Designing a minibinder against a clostridial DUF7479 protein

The target is a DUF7479 domain-containing protein from Clostridium, possibly just one domain of it. Its binding site spans a largely hydrophobic set of strands and the neighbouring helices.

Target sequence: MKVICEECKKDFQATNDMIKVNYLGSMKTEVTYNCPNCGQKFIVGVMSTKARKLKRAMEKLRIVIDEKLRKGYKECNEQKVVKDLGDQLLAEMNKYSRGDK

Starting binder, 78 residues: NSVEEALREFFQKERGKVSEYFQDLFEDMEETLDKLSEESSEKEIRKTLKRKLRYYAAMFISGESSIIIVIFQIINSN

Structure prediction before any mutation:
Amino acid sequence: MKVICEECKKDFQATNDMIKVNYLGSMKTEVTYNCPNCGQKFIVGVMSTKARKLKRAMEKLRIVIDEKLRKGYKECNEQKVVKDLGDQLLAEMNKYSRGDK
Amino acid sequence: NSVEEALREFFQKERGKVSEYFQDLFEDMEETLDKLSEESSEKEIRKTLKRKLRYYAAMFISGESSIIIVIFQIINSN
Repeated sequence: MKVICEECKKDFQATNDMIKVNYLGSMKTEVTYNCPNCGQKFIVGVMSTKARKLKRAMEKLRIVIDEKLRKGYKECNEQKVVKDLGDQLLAEMNKYSRGDK
Repeated sequence: NSVEEALREFFQKERGKVSEYFQDLFEDMEETLDKLSEESSEKEIRKTLKRKLRYYAAMFISGESSIIIVIFQIINSN
């Protein structure tokens, strides 16, 4: 997909292999990509250890939910838990916003 | 505004071509755009959409991650 880099104003082809997950130390990771023309690094988000733990818990619950729905349940209590964990994940991710440039 | 128009155009173009995960993201962002009043500043709109994108980027970083790049560049466009 073609996009315009907001730093250098040149277009580039956005590809799936451009997204990187980098270790920042102190048990934090960042989600980034670079413009292939000017090299500008764009930080989409930062994940703390708490955020990664919430994500893992949600992934495990999704497996349980999928199994129950496959067995014919219309809904299950785990769906409410996943929603609550998602709200917590959003709040945790917002703690590490590094300003709007 | 121009960010809203660009995002809605992108969502319309790509909606049938993406996984259910990104279809959910498109719907969530469209709902957010519908709920923001005309009195919301462009900076507040961009900030809200960026928070949504960070959530989806955290939950799913494989397969179709170029979509995240496109949306992020649109949100930050002038």

Binder helix 3 lies against target V44, K55 and the stretch from G86 to S97, while helix 4 runs past target N16 and across the strands around F12 and Y33. All structures and binding effects here come from prediction rather than measurement. Substitutions are always in the binder, and each design is made from, and compared with, the best so far, the incumbent.

We begin with A57L+S66T+I67V. A57 and I67 graze target V44 and M1, and S66 hydrogen-bonds to target N16. Following these substitutions, predicted binding is greatly reduced. L57 and V67 pack more fully, but T66 keeps only its backbone bond to N16, so the extra packing may not repay the lost hydrogen bonding.

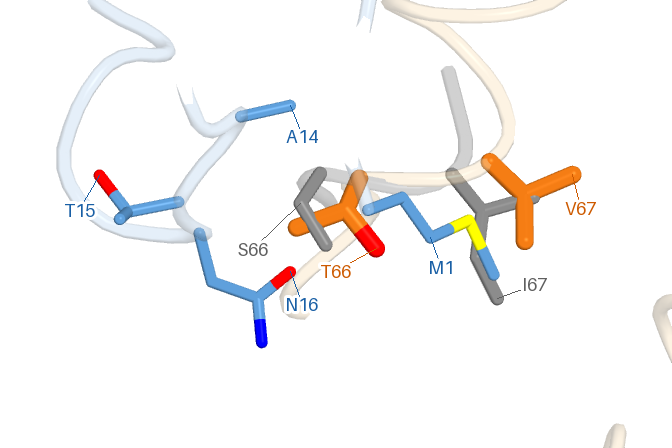
S66T and I67V beside target M1, A14, T15 and N16, with old side chains gray, new ones orange and target residues blue. Each close-up shows one of several predicted models, with close polar atoms joined by dashes; the text goes by what most predictions agree on, which may be fewer bonds.

R51L+I68M+I69P replaces residues resting on target N94, V44 and the hydrophobic pocket around F12, respectively. Once they are introduced, the modelled binder is much weaker. No reliable pose emerges. Proline is the natural suspect, since it lacks the amide hydrogen that helix 4 needs.

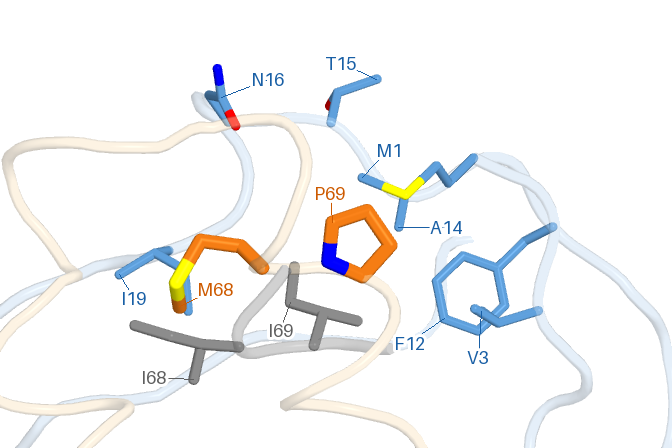
I69P and I68M laid onto the earlier pose, near target F12, A14 and I19.

In Y55F+A57D+S77E, the original residues lie on target G86, L89 and L90, beside V44, and against E6, respectively. The variant's predicted grip loosens sharply. F55 preserves the tyrosine's packing, but D57 puts a charge against hydrophobic V44 and E77 sets one acid against another, both plausible costs.

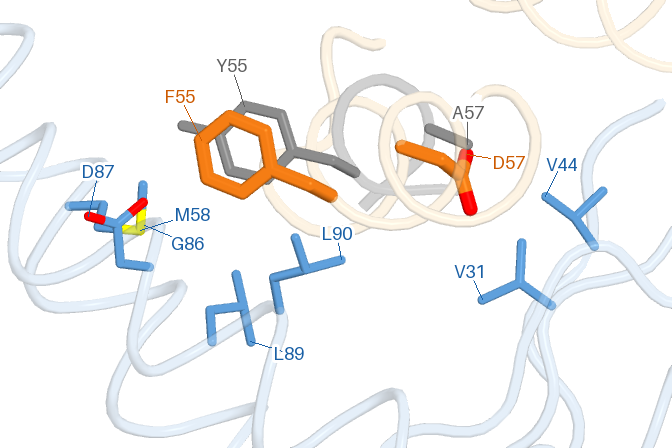
Y55F and A57D with target V31, V44, G86, L89 and L90.

Y55N+A58M+Q73W alters that tyrosine, an alanine tucked against target M47 and M93, and a glutamine bonded to target Y33 and the E6 backbone. The computed result is far weaker binding. The complex cannot be placed with confidence; a lost ring and crowding at the other positions could all contribute.

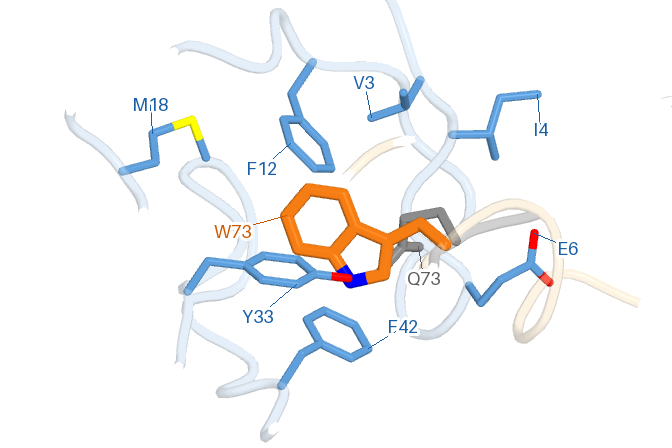
Q73W laid onto the earlier pose, near target E6, F12, Y33 and F42.

R51E+G63W changes the arginine on target N94 and a loop glycine whose backbone bonds to target N16. This binder is predicted to be far looser than the incumbent. Again there is no dependable pose. The loop may need glycine's flexibility, though the charge reversal could also matter.

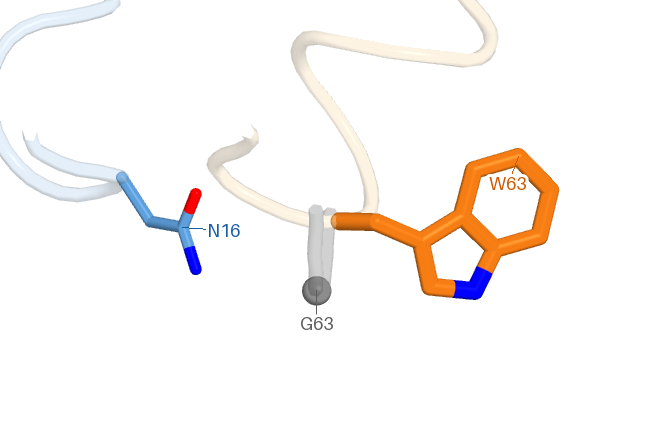
G63W laid onto the earlier pose, beside target N16.

I69M+F72Y varies the isoleucine in the target's F12 pocket and the ring on target Y33, F42 and V44. With these substitutions, modelled binding is reduced. M69 keeps the same partners and Y72 bonds to the target I43 backbone, but binder R54 loses its bonds to V44 and S97. The longer side chains may seat the binder slightly differently.

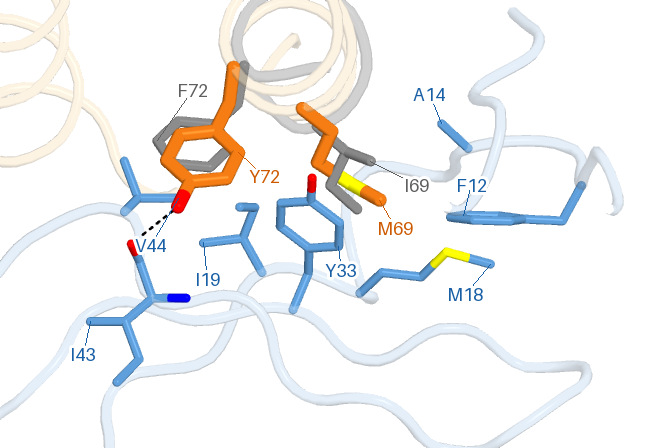
I69M and F72Y with target F12, M18, Y33, I43 and V44.

M59L+I67L+I69L puts leucine at positions touching target K55, M58 and L89, grazing M1, and filling the F12 pocket, respectively. The binder becomes weaker in the prediction. L59 gives up K55, L69 trades I19 for V3, and binder R54 again loses its bonds. The pocket may prefer isoleucine's shape, as this and the methionine design both suggest.

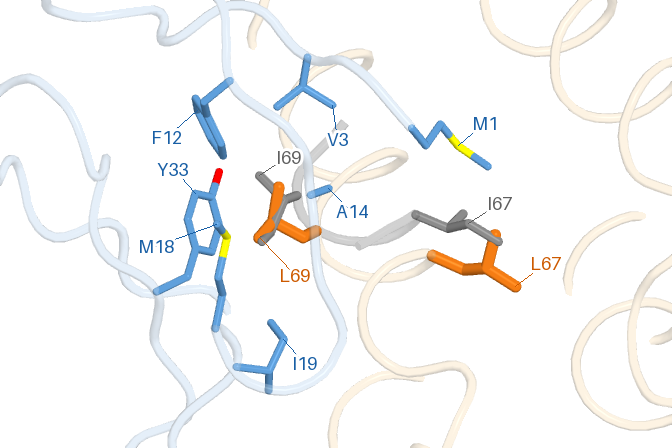
I69L and I67L with target M1, V3, F12, M18 and I19.

In R54E+I61Q+N76S, R54 starts out bonded to target S97 and the V44 backbone, while I61 and N76 make little or no contact. The computed grip neither tightens nor loosens, and the incumbent stays. E54 packs on target G45 and M93 and bonds to the V46 backbone, perhaps replacing what arginine supplied.

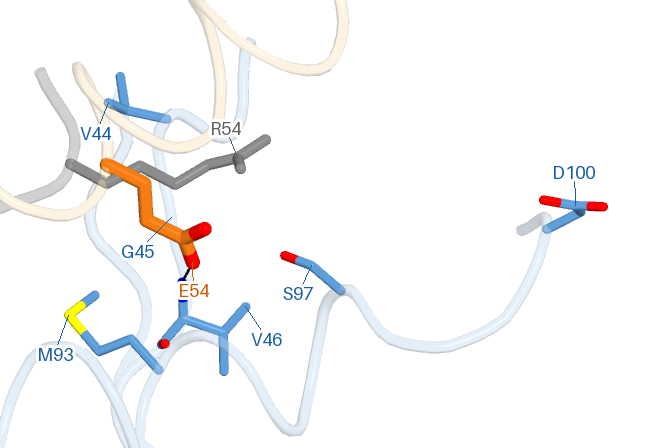
R54E with target V44, G45, V46, M93 and S97.

E20D+T48A+F72H changes two residues without steady target contacts, along with the ring on target Y33, F42 and V44. The calculation gives tighter binding, and all three are carried forward. H72 retains that packing and adds a hydrogen bond to Y33. A compact polar ring may suit this spot, although its contribution is not isolated.

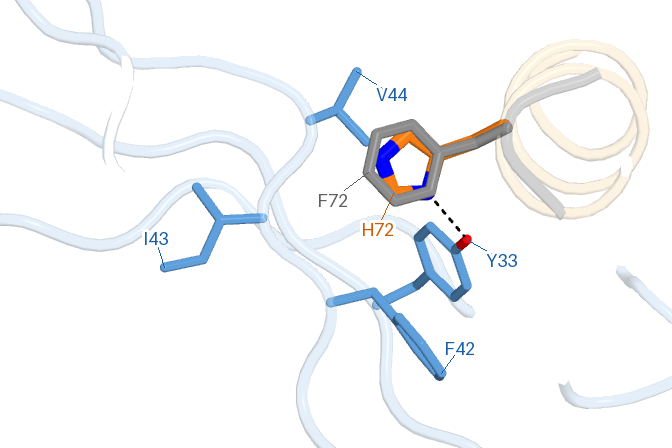
F72H with target Y33, F42, I43 and V44.

Next is Y21L+M59L+S65G. Y21 has no steady contact, M59 touches target K55, M58 and L89, and S65 bonds to target N16 and packs on I19. This design is predicted to bind more tightly and becomes the incumbent. G65 keeps a backbone bond to N16, and binder F60 and I68 now reach I19, perhaps using the vacated space. L59 again drops K55; having also appeared in a weaker design, it cannot simply take the credit.

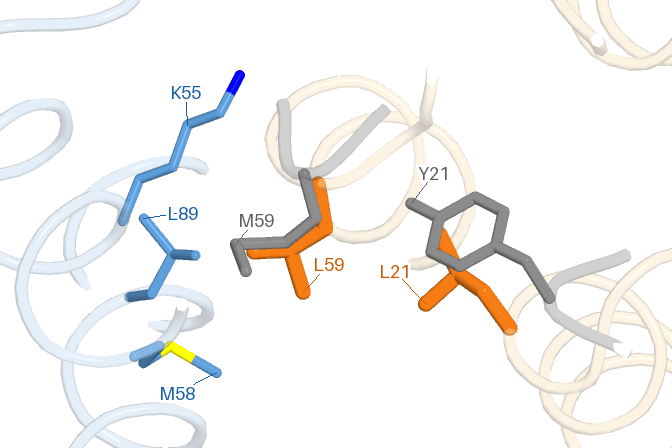
M59L and Y21L, with target K55, M58 and L89.

L53W+N76Q enlarges a leucine on target V44 and an asparagine skimming target E6. Following the change, predicted binding is reduced. W53 stays on V44 and Q76 packs on E6 and F42, but helix 3 loses contacts with target K55, L89 and N94. Tryptophan's bulk may be displacing it.

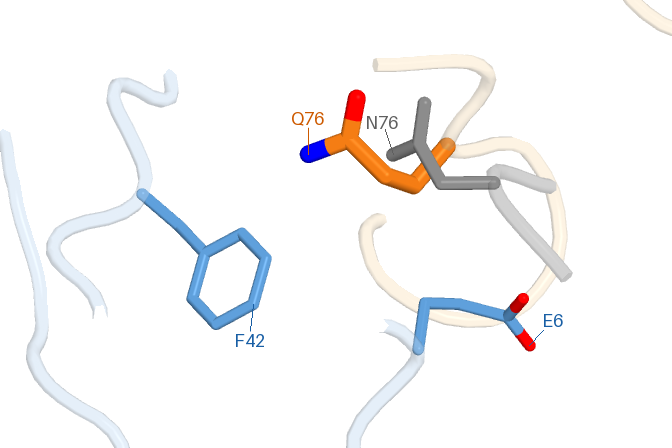
N76Q with target E6 and F42.

E14Y+E64M replaces glutamates that pack on target M1 and brush target N16. Once these substitutions are made, the modelled binder is weaker. The new residues keep similar contacts, but the binder G63 bond to N16 and the F60 and I68 packing on I19 disappear, suggesting a disturbed loop.

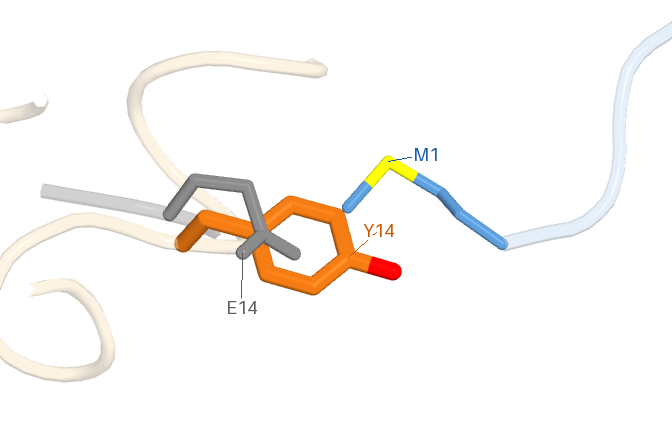
E14Y beside target M1.

E14Q+V70T changes the same glutamate on target M1 and a valine on M1 and V3. The predicted grip loosens. Q14 hardly reaches M1, while T70 keeps both partners but brings a hydroxyl to a hydrophobic patch, probably at some cost in desolvation.

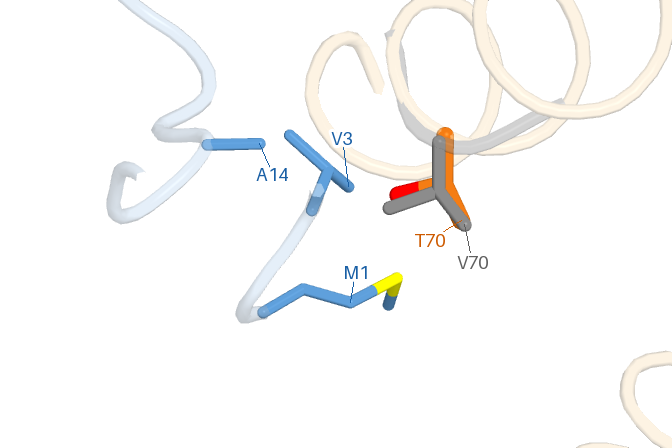
V70T with target M1, V3 and A14.

E39K+Y55K+S66A involves a loop residue with no steady contact, the tyrosine on target G86, L89 and L90, and the serine bonded to target N16. Computed binding is much weaker. The pose shifts, K55 of the binder only skims L90, and A66 keeps just its backbone bond to N16. Losing either the ring or the hydroxyl could be responsible.

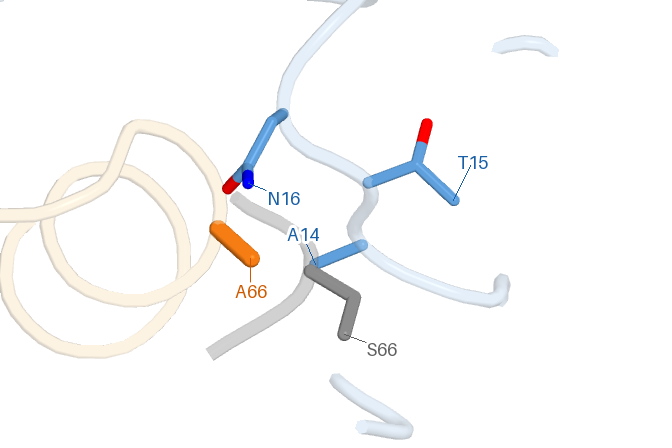
S66A with target A14, T15 and N16.

Now take E14I+R54T+H72V. E14 touches target M1, R54 by now forms a salt bridge with target D100, and H72 bonds to target Y33. The resulting binder is predicted to be far looser than the incumbent. I14 leaves M1, T54 swaps the bridge for a bond to the V44 backbone, and V72 merely packs on Y33. Since an earlier design tolerates glutamate at 54, the missing ring may matter more.

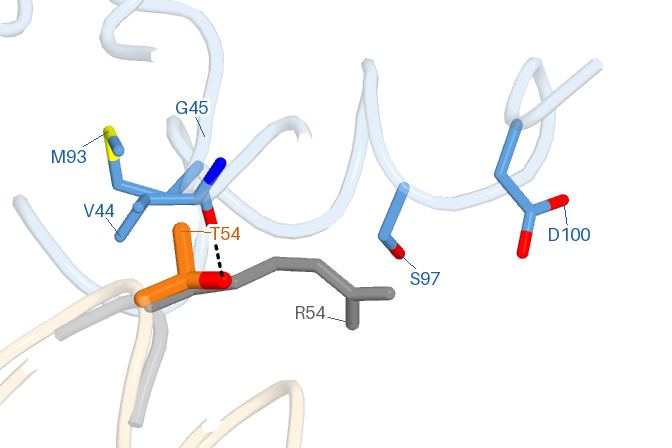
R54T with target V44, G45, M93, S97 and D100.

F22M+I61E changes two residues that make no steady target contact. Following these substitutions, predicted binding is enhanced, and both are kept. Neither new side chain engages the target, though binder R51 gains a backbone bond to N94, R54 packs there too, and A57 settles on V44. The effect seems indirect, and the contacts do not reveal its cause.

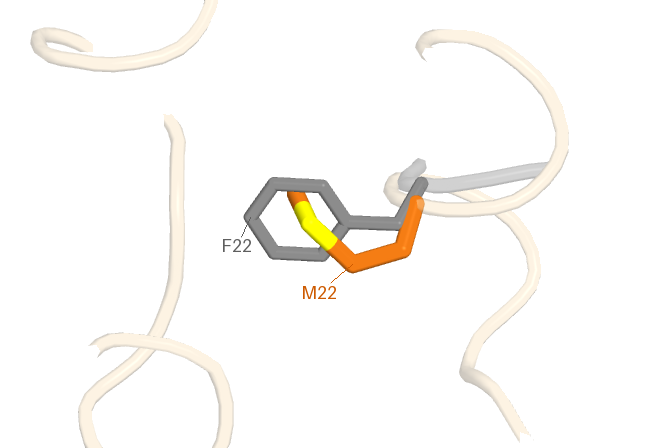
F22M, with no target residue close enough to draw.

R51E+R54G+E64K removes the arginines gripping target N94, one also bridging to D100, and reverses a charge near target N16. With these in place, the modelled binder is weaker. E51 finds a bond to target S97, but G54 offers almost no contact and may also destabilize helix 3.

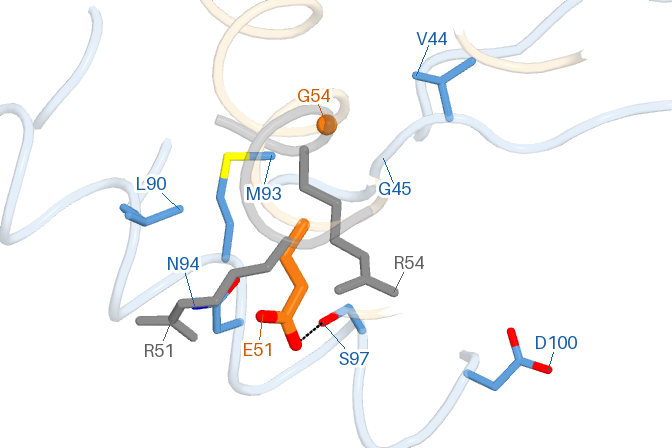
R54G and R51E with target V44, M93, N94, S97 and D100.

The best design overall carries E20D+Y21L+F22M+T48A+M59L+I61E+S65G+F72H. It is predicted to bind far better than the start, with a confidently modelled interface.

Final sequence: NSVEEALREFFQKERGKVSDLMQDLFEDMEETLDKLSEESSEKEIRKALKRKLRYYAALFESGEGSIIIVIHQIINSN

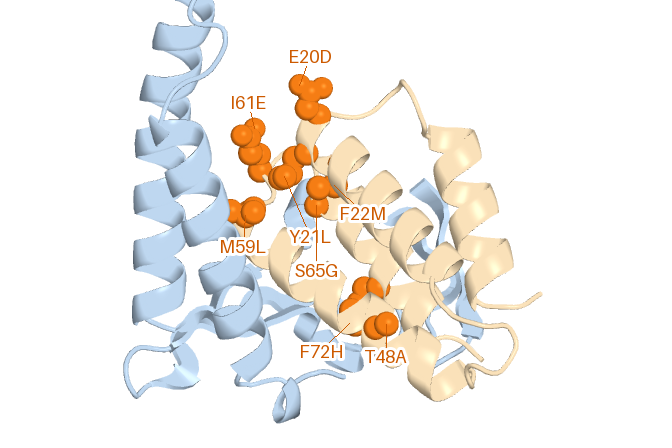
The final complex, target pale blue and binder pale orange, with side chains changed from the start as orange spheres.

What the predictions favor is a closely fitted pair of helices, with the caveat that substitutions were always tested in groups. On binder helix 4, they favor isoleucine at 69 in the target's F12 pocket, valine at 70 on M1 and V3, and histidine at 72 and glutamine at 73 bonding to Y33. Around target N16, they favor glycines at binder 63 and 65 and serine at 66. On helix 3, they favor tyrosine at 55 and leucine at 59 on target L89, alanines at 57 and 58, and arginines at 51 and 54 by target N94, although 54 has some latitude. Every design replacing binder E14, on target M1, fares worse.

The predictions argue against proline within helix 4, tryptophan at binder 53, 63 or 73, polar groups on the hydrophobic patches, and acid facing target E6. Added contacts alone do not ensure a better predicted fit, and positions off the interface deserve attention too.